# A nanobody against a DUF4926 domain

The target is a DUF4926 domain-containing protein from the Telluria group.

Target sequence: MQVNDQVQLKKVAEGDEESLGRAGLVVKVVGRDDDPEQVCTVDLDETPTHHSGQVEVLTTDLTFLGR

Starting nanobody, numbered sequentially like the target: QVQLQESGGGLVQAGGSLRLSCAASERISSFLRMGWFRQGPGKEREFAAAISMASGDTYYADSVKGRFTISRDNDKNTVYLQMNSLKPDDTAVYYCAARRRASFIYDLGENAYDYWGQGTQVTVSS

Predicted complex (target, then binder):
């Protein structure tokens, strides 16, 4: 995963199901691409029902949408 | 199943120090964030400290800032809370917590945590 990759949340915490499927841009990456524990900071896009904001998320909990 | 075990609690005089440990049954690098919460007598459980496992960024409640330090040792699967300059008001059961799922970087609330230890008692005498 690289900075500026477009991604979508595919897993969220119990109680946060409103965020499932929200998309945004990767703004920070910690860890190597071959590390299953690589973590992204994602700047989630604003929607009609949710404000934008930054989330910390495992790369394995993201779906890659494009570069 | 994730298990968290706290240790290092006890009785200490005001002005003293303690170090709490939280041993995890899985690699702590597999979590997004780990933290410490505390519940004093007759009070609700409150946030004390947290650490982002990837970035190493730390977060503290105002009531402990400058006195408590959270740290980690990935090789030992352990998170620590160094508590200095302890006050009687720090008397509480201290809980270790961990989360693996996505969360806003500014969300420090206990509802964001999925895994909890059983707690360790810290008592600070005057």
């Amino acid at each position: 995963m690289q900075v500026n990759d477009q991604v979508q949340l595919k897993k969220v915490a119990e109680g946060d199901e409103e965020s499932l499927g929200r998309a945004g841009l990767v703004v920070k990456v910690v860890g190597r691409d071959d590390d299953p524990e690589q973590v992204c900071t994602v700047d989630l896009d604003e929607t009609p029902t949710h404000h934008s904001g930054q989330v910390e998320v495992l790369t394995t909990d993201l779906t890659f949408l494009g570069r | 199943q994730v298990q968290l075990q706290e240790s290092g609690g006890g009785l200490v005089q005001a002005g003293g120090s303690l170090r709490l440990s939280c041993a995890a049954s899985e690699r702590i690098s597999s979590f997004l964030r780990m933290g410490w919460f505390r519940q004093g007598p007759g009070k609700e459980r409150e946030f004390a400290a947290a650490i982002s496992m990837a970035s190493g960024d730390t977060y503290y409640a105002d009531s402990v800032k400058g006195r408590f330090t959270i740290s980690r040792d990935n090789d030992k699967n352990t998170v620590y809370l160094q508590m200095n300059s302890l006050k009687p008001d720090d008397t509480a059961v201290y809980y270790c917590a961990a989360r693996r799922r996505a969360s806003f970087i500014y969300d420090l609330g206990e509802n964001a945590y999925d895994y909890w230890g059983q707690g360790t008692q810290v008592t600070v005498s005057s």

Every structure and outcome below was computed, and none rests on a binding measurement.

## The face around the target's Glu56

Round 1 tried Leu32Asn in CDR1, and the result was a far poorer predicted binder than the starting design. The binder's Leu32 had rested against the target's Val39, Glu56, Val57 and Leu58, a mostly hydrophobic patch. With asparagine, the calculation found no reliable binding arrangement. The two side chains are similar in size, so the likely difficulty was placing a polar amide against nonpolar groups that could not replace its hydrogen bonds to water.

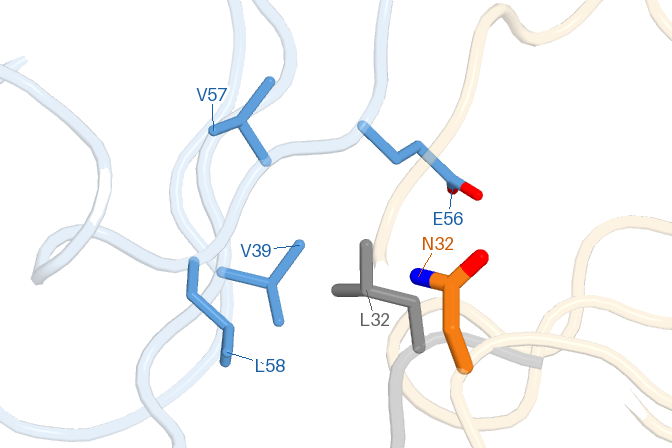
Leu32Asn beside the target's Val39, Glu56, Val57 and Leu58, with the old side chain in gray, the new one in orange and target residues in blue, as in all the close-ups. Each close-up shows one of several predicted models, with close polar atoms joined by dashes; the text counts only contacts that most of the models share.

Ser55Asp, in CDR2, came out ahead in the prediction in round 2 and became the running best. The serine had only grazed the target's Lys28 and Glu56, whereas the aspartate formed a salt bridge with Lys28. It also brought a negative charge near Glu56, but the binder's Arg99 now paired with that glutamate. The added attractions plausibly outweighed the repulsion.

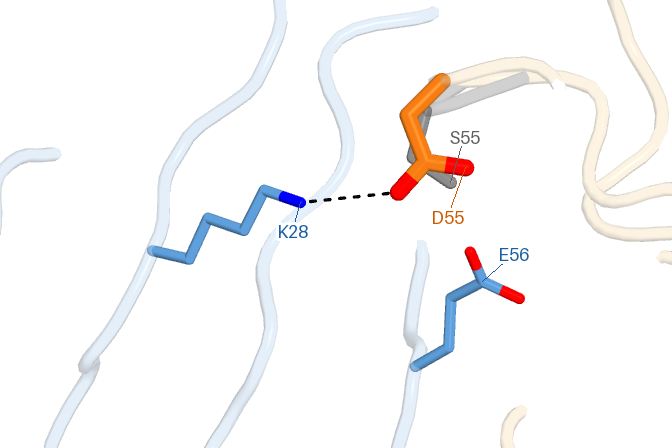
Ser55Asp with the target's Lys28 and Glu56.

Round 3 combined Arg27Thr + Leu32Phe in CDR1 and was strongly disfavored by the calculation. Threonine could not reproduce the salt bridge from Arg27 to the target's Glu37. Phenylalanine kept position 32 hydrophobic, but its rigid ring may have fitted poorly where leucine had sat. No dependable complex emerged, and either mutation could have been responsible.

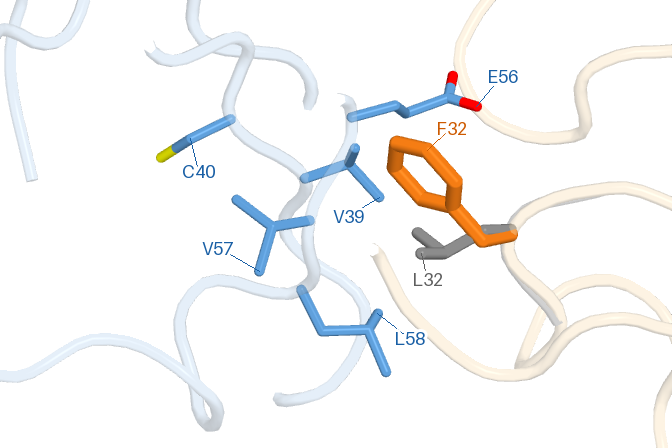
Leu32Phe, overlaid on the earlier design's pose, with the target's Val39, Cys40, Glu56, Val57 and Leu58.

In round 4, the CDR3 mutation Arg99Gln was expected to reduce affinity. Arg99 had formed a salt bridge with the target's Glu56, while the neutral glutamine made no lasting contact. The binder's Arg33 also lost its bridge to Glu56, although Ala102 gained a backbone hydrogen bond with the target's Ala13. Weaker charge pairing around Glu56 was the likely cost, and the Ser55Asp design remained the running best.

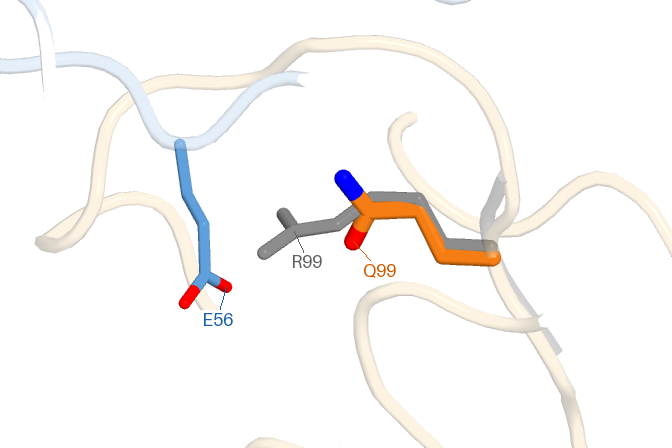
Arg99Gln with the target's Glu56.

## CDR3 and the Gln54 to Leu58 strand

Arg99Leu + Ala102Val + Ser103Arg fell far behind in the prediction in round 5, and the binder could not be placed with confidence. Besides removing the charge at position 99, the mutations enlarged two residues lying against the target. Ala102 had touched the target's Val57, and Ser103 had made a backbone hydrogen bond with Glu56. Such bonds require the main chains to approach closely, so crowding may have contributed, though no mutation was isolated.

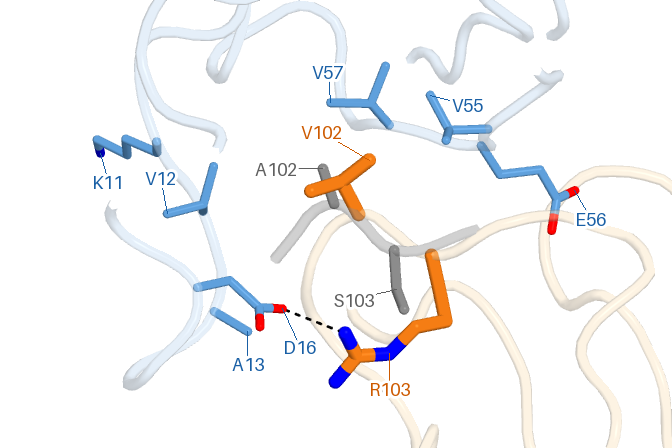
Ala102Val + Ser103Arg with nearby target residues, including Val12, Ala13, Val55, Glu56 and Val57.

Round 6, Ser52Phe + Arg101Ser + Phe104Thr, gave a much poorer predicted binder with no trustworthy pose. In CDR2, Ser52 had hydrogen-bonded to the target's Glu56, which a phenyl ring cannot do. In CDR3, Arg101 had lain against the target's Val12 and Ala13, and Phe104 against Leu44, Gly53 and Val55. Their short replacements offered much less surface, leaving several possible causes.

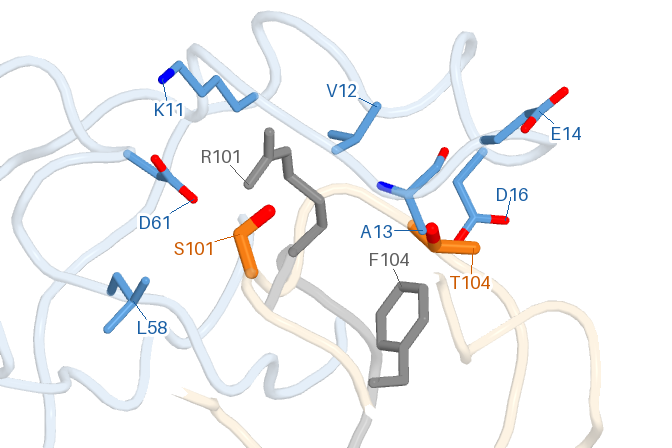
Phe104Thr + Arg101Ser, overlaid on the earlier design's pose, with target residues including Lys11, Val12, Ala13, Leu58 and Asp61.

The calculation strongly disfavored Ser29Tyr + Arg100Met in round 7. The small hydroxyl of CDR1's Ser29 had bonded to the target's Glu37, and tyrosine would hold its own hydroxyl much farther out. Arg100 had leaned on the target's Leu58, a role methionine might fill, though without the charge. The modelled arrangement was too uncertain to show which change mattered.

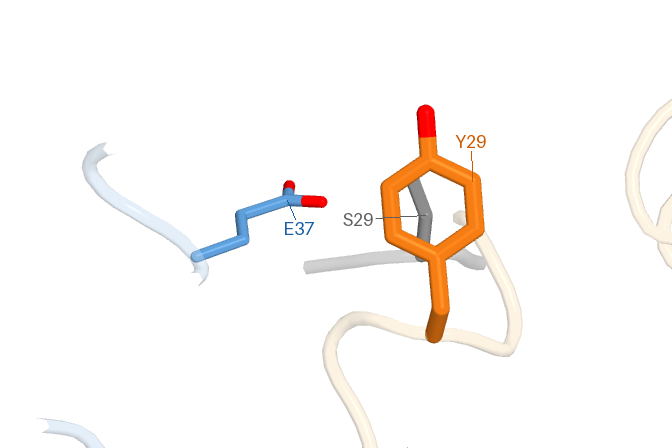
Ser29Tyr with the target's Glu37.

Round 8 paired Arg100Tyr + Ile105Thr, which was expected to reduce affinity sharply. Ile105 had both contacted the side of the target's Gln54 and hydrogen-bonded to it through the backbone. Threonine is also branched, but it is smaller and more polar, and may have supported that pairing less well. Position 100 lost its charge at the same time, and again no convincing complex was found.

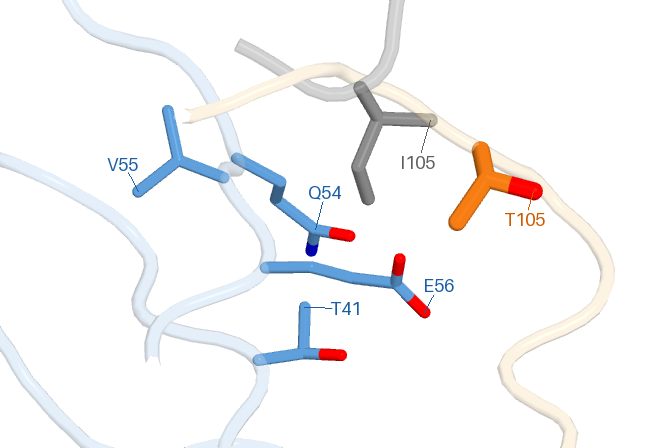
Ile105Thr with the target's Thr41, Gln54, Val55 and Glu56.

## The target loops flanking CDR3

Round 9 introduced Arg101Tyr + Ser103Ala, a far better predicted binder that became the running best, with Asp55 retained. Tyr101 covered the target's Val12 and Ala13, as arginine had, and Ala103 kept the backbone bond to Glu56. A broad ring may suit that nonpolar loop surface, and a methyl group is easier to bury than a hydroxyl, but the two contributions could not be separated.

Neighboring contacts shifted as well. The binder's Arg100 gained a salt bridge with the target's Asp61, despite approaching the similarly charged Lys11. Asp55 no longer sat close to Glu56, Arg99 lost its bridge to that residue, and Phe104 left the target's Leu44.

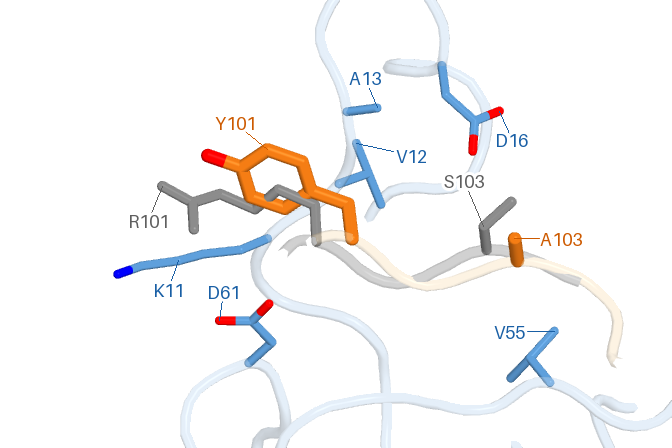
Arg101Tyr + Ser103Ala with target residues including Lys11, Val12, Ala13, Val55 and Asp61.

Ala103Gly + Phe104Tyr left predicted affinity about level in round 10 and was not carried forward. Gly103 preserved the backbone bond to the target's Glu56. Tyr104 kept the contacts with Gly53 and Val55, rested against His51, and added hydrogen bonds to Arg22 and the His51 backbone. The binder's Tyr106 also engaged His51, and Ala102 reached the target's Leu9. These extra contacts brought no net gain, for reasons the structure did not make clear.

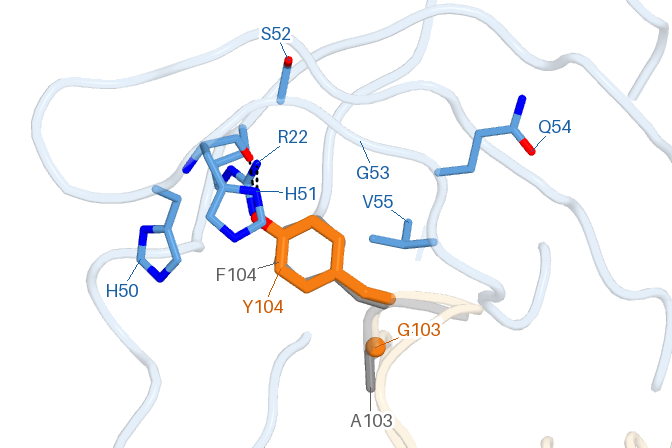
Phe104Tyr + Ala103Gly with target residues including Arg22, His51, Gly53 and Val55.

Round 11 tested Arg100Tyr alone, and it came out behind in the prediction. Tyrosine still touched the target's Leu58, and the binder's Ile105 picked up a contact with Thr41, but the salt bridge to Asp61 was gone. This suggested that pairing with Asp61 was worth more than relieving the repulsion from the target's Lys11.

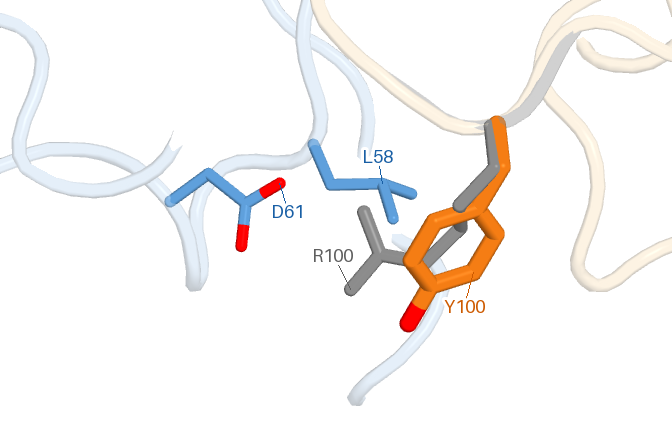
Arg100Tyr with the target's Leu58 and Asp61.

The calculation was essentially indifferent to Phe31Leu in round 12, so the running best stood. Neither side chain at this CDR1 position made a persistent contact with the target, which fitted the outcome. Farther away, the binder's Ile105 traded a contact with the target's Glu56 for one with Thr41.

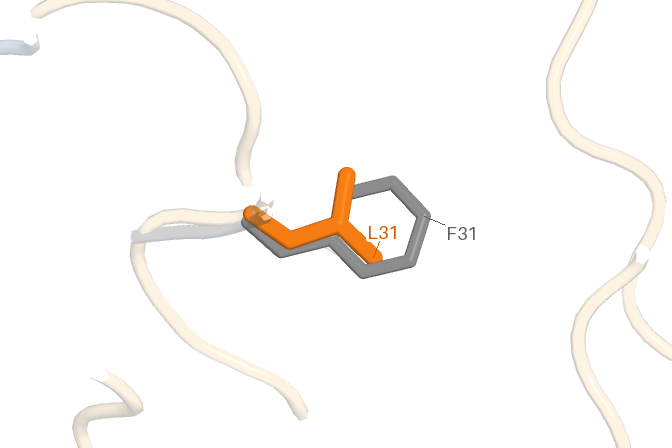
Phe31Leu, with no target residue near enough to be drawn.

Round 13, Ala103Ile + Phe104Val + Ile105Thr, was expected to reduce affinity greatly, and the binder adopted a different pose. Ile103 now lay against the target's Leu44, Val55 and Val57, while the backbone bond to Glu56 passed from position 103 to Val104. Thr105 held no stable contact, so the pairing with Gln54 disappeared. The segment appeared to have slipped along the target strand, and its new hydrophobic contacts evidently did not compensate.

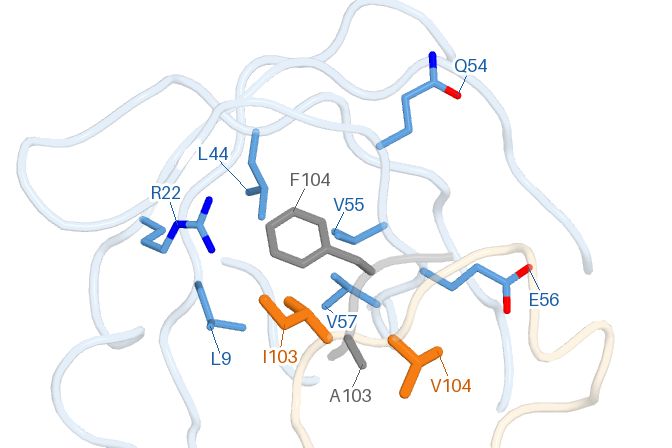
Ala103Ile + Phe104Val with target residues including Leu44, Gln54, Val55, Glu56 and Val57.

## Contacts across the three CDRs

Ser30Arg + Leu32Gly produced a far poorer predicted binder in round 14, without a credible pose. Ser30 had only brushed the target's Glu37 and Leu58, and any benefit from an arginine near that glutamate could not be assessed. Glycine removed the whole side chain that had covered the patch around the target's Val39. Together with rounds 1 and 3, this was consistent with a need for leucine's shape and hydrophobicity, although only Leu32Asn had been tested alone.

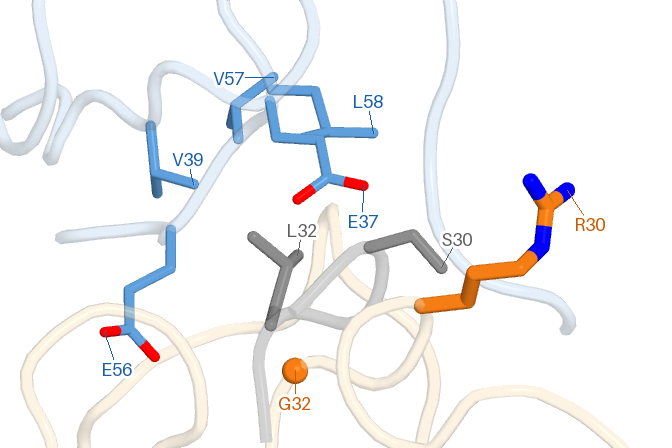
Leu32Gly + Ser30Arg with the target's Glu37, Val39, Glu56, Val57 and Leu58.

In round 15, Ser52Gln + Tyr101Asn was heavily disfavored by the calculation. Gln52 kept a hydrogen bond to the target's Glu56, but the small, polar Asn101 touched only Ala13 and no longer Val12. The binder's Arg100 drew away from Lys11 and lost its bridge to Asp61, and Arg99 replaced Arg33 in pairing with Glu56. A looser hold on the Val12 loop was a plausible cause, though the longer residue at 52 may also have contributed.

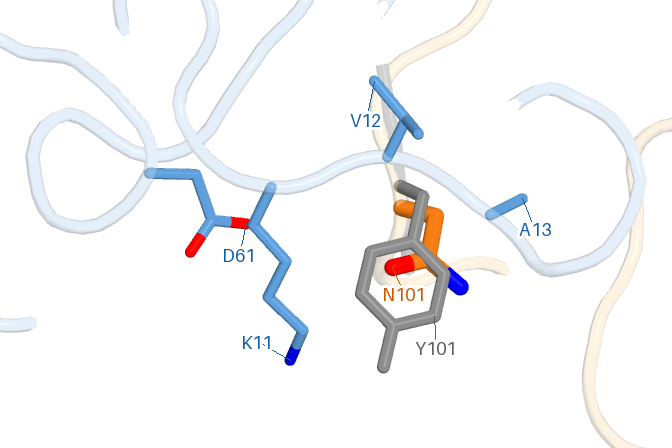
Tyr101Asn with the target's Lys11, Val12, Ala13 and Asp61.

Ser29Asn + Tyr101His came out far behind in the prediction in round 16. Asn29 barely reached the target's Glu37, where serine had made a hydrogen bond. His101 contacted the target's Lys11, Val12 and Ala13, yet Arg100 again lost its bridge to Asp61. Around the target's Glu56, Arg99 regained its bridge, Asp55 moved close and Ile105 lost contact. Merely touching the Val12 loop may not have been enough, but the change at position 29 prevented a firm conclusion.

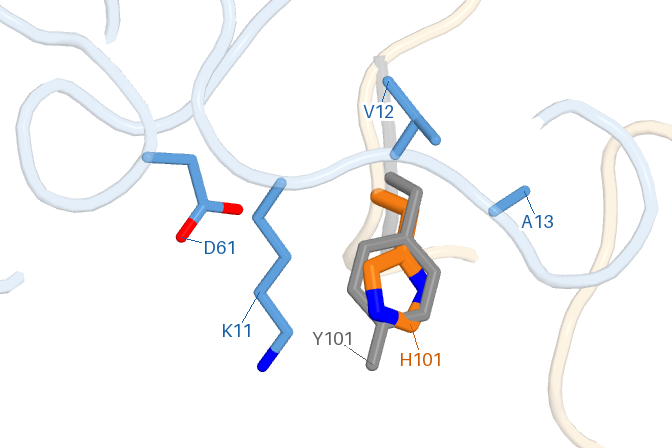
Tyr101His with the target's Lys11, Val12, Ala13 and Asp61.

Round 17 tried Asp55Glu + Ala103Gly, which was expected to leave affinity roughly unchanged and was not kept. The longer Glu55 maintained the salt bridge with the target's Lys28 and also touched Val30. Gly103 retained the backbone bond to Glu56, and Arg99 paired with that glutamate again. Both mutations thus appeared to preserve the roles of the residues they replaced.

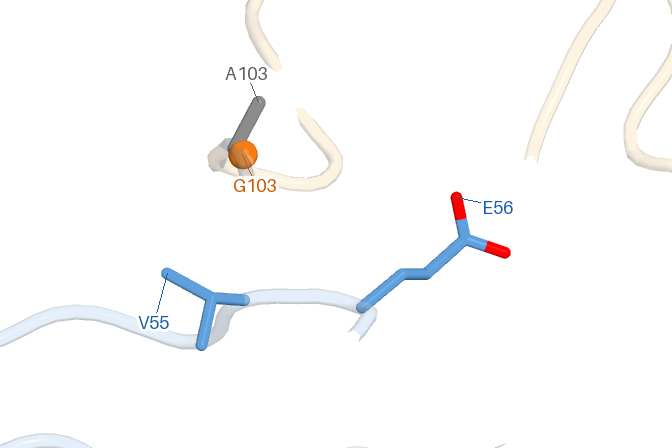
Ala103Gly with the target's Val55 and Glu56.

Ala103Met, alone in round 18, made a much poorer predicted binder. The backbone bond to the target's Glu56 survived, but the binder's Arg100 lost contact with Leu58 and Asp61 and moved away from Lys11. The long side chain probably displaced that part of CDR3. This reading fitted the other variants at 103, since serine, alanine and glycine were accommodated, while every design with a larger residue fell far behind.

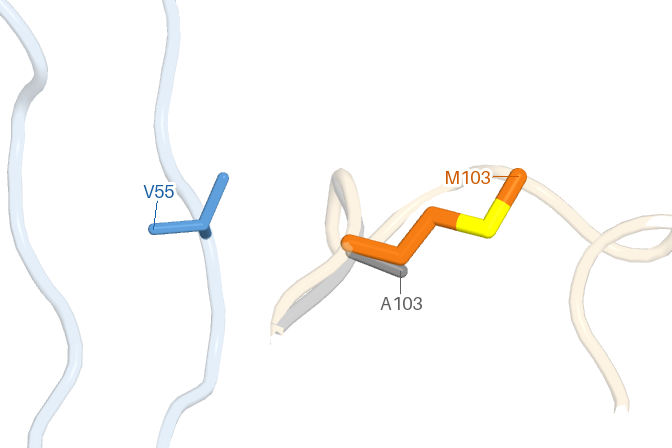
Ala103Met with the target's Val55.

Round 19 combined Phe31Leu + Met53Ile + Phe104Tyr, was favored by the calculation and became the running best. Positions 31 and 53 made no sustained target contact before or after. Tyr104 again added hydrogen bonds to the target's Arg22 and His51 backbone while lying against His51, Gly53 and Val55. The binder's Ala102 reached Leu9, and Asp55 sat near Glu56 once more. Tyrosine offered the most visible explanation, but it had brought no gain alongside Gly103 and was never tested alone, so the credit belonged to the combination.

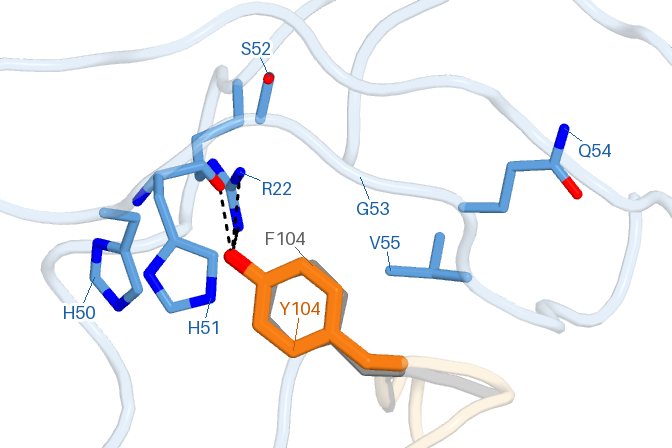
Phe104Tyr with target residues including Arg22, His51, Gly53 and Val55.

## What the target wants from a binder

The best design overall carried Phe31Leu + Met53Ile + Ser55Asp + Arg101Tyr + Ser103Ala + Phe104Tyr. It was a far better predicted binder than the starting nanobody, with a confidently modelled interface.

Final sequence: QVQLQESGGGLVQAGGSLRLSCAASERISSLLRMGWFRQGPGKEREFAAAISIADGDTYYADSVKGRFTISRDNDKNTVYLQMNSLKPDDTAVYYCAARRYAAYIYDLGENAYDYWGQGTQVTVSS

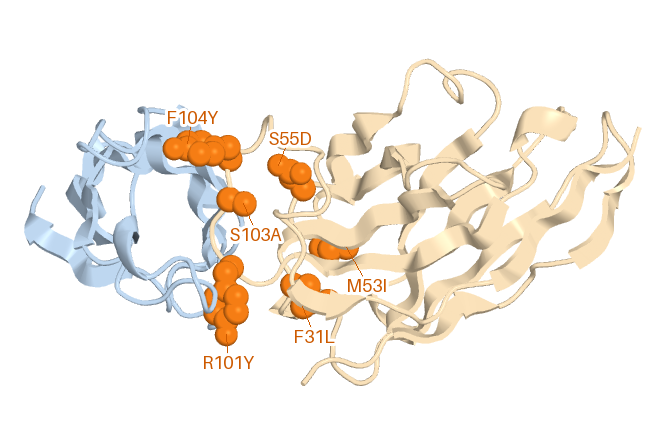
The whole final complex, with the target in pale blue, the binder in pale orange and the side chains that differ from the start as orange spheres.

The predictions favored a CDR3 held closely against the target strand, with backbone bonds from binder positions 103 and 105 to Glu56 and Gln54. Position 103 needed a small side chain, with alanine in the best design. Around it, the favored designs had Tyr101 over the target's Val12 and Ala13, Ala102 against Leu9 and Val57, an aromatic residue at 104 and isoleucine at 105. In CDR1, they kept Leu32 on the patch formed by Val39, Val57 and Leu58.

The calculation also favored matching the target's charges, with an acidic residue at binder position 55 for Lys28 and arginine at 100 for Asp61. Arg33 and Ser52 engaged Glu56, and arginine was preferred to glutamine at 99, although its own bridge came and went. Arg27 and Ser29 engaged Glu37, but neither was tested alone.

The clearest things to avoid, according to the predictions, were a polar replacement for Leu32, bulk at 103 and loss of the positive charge at 99 or 100. Smaller or more polar substitutes for Tyr101, Phe104 or Ile105 were also disfavored, though only ever in combination with other mutations.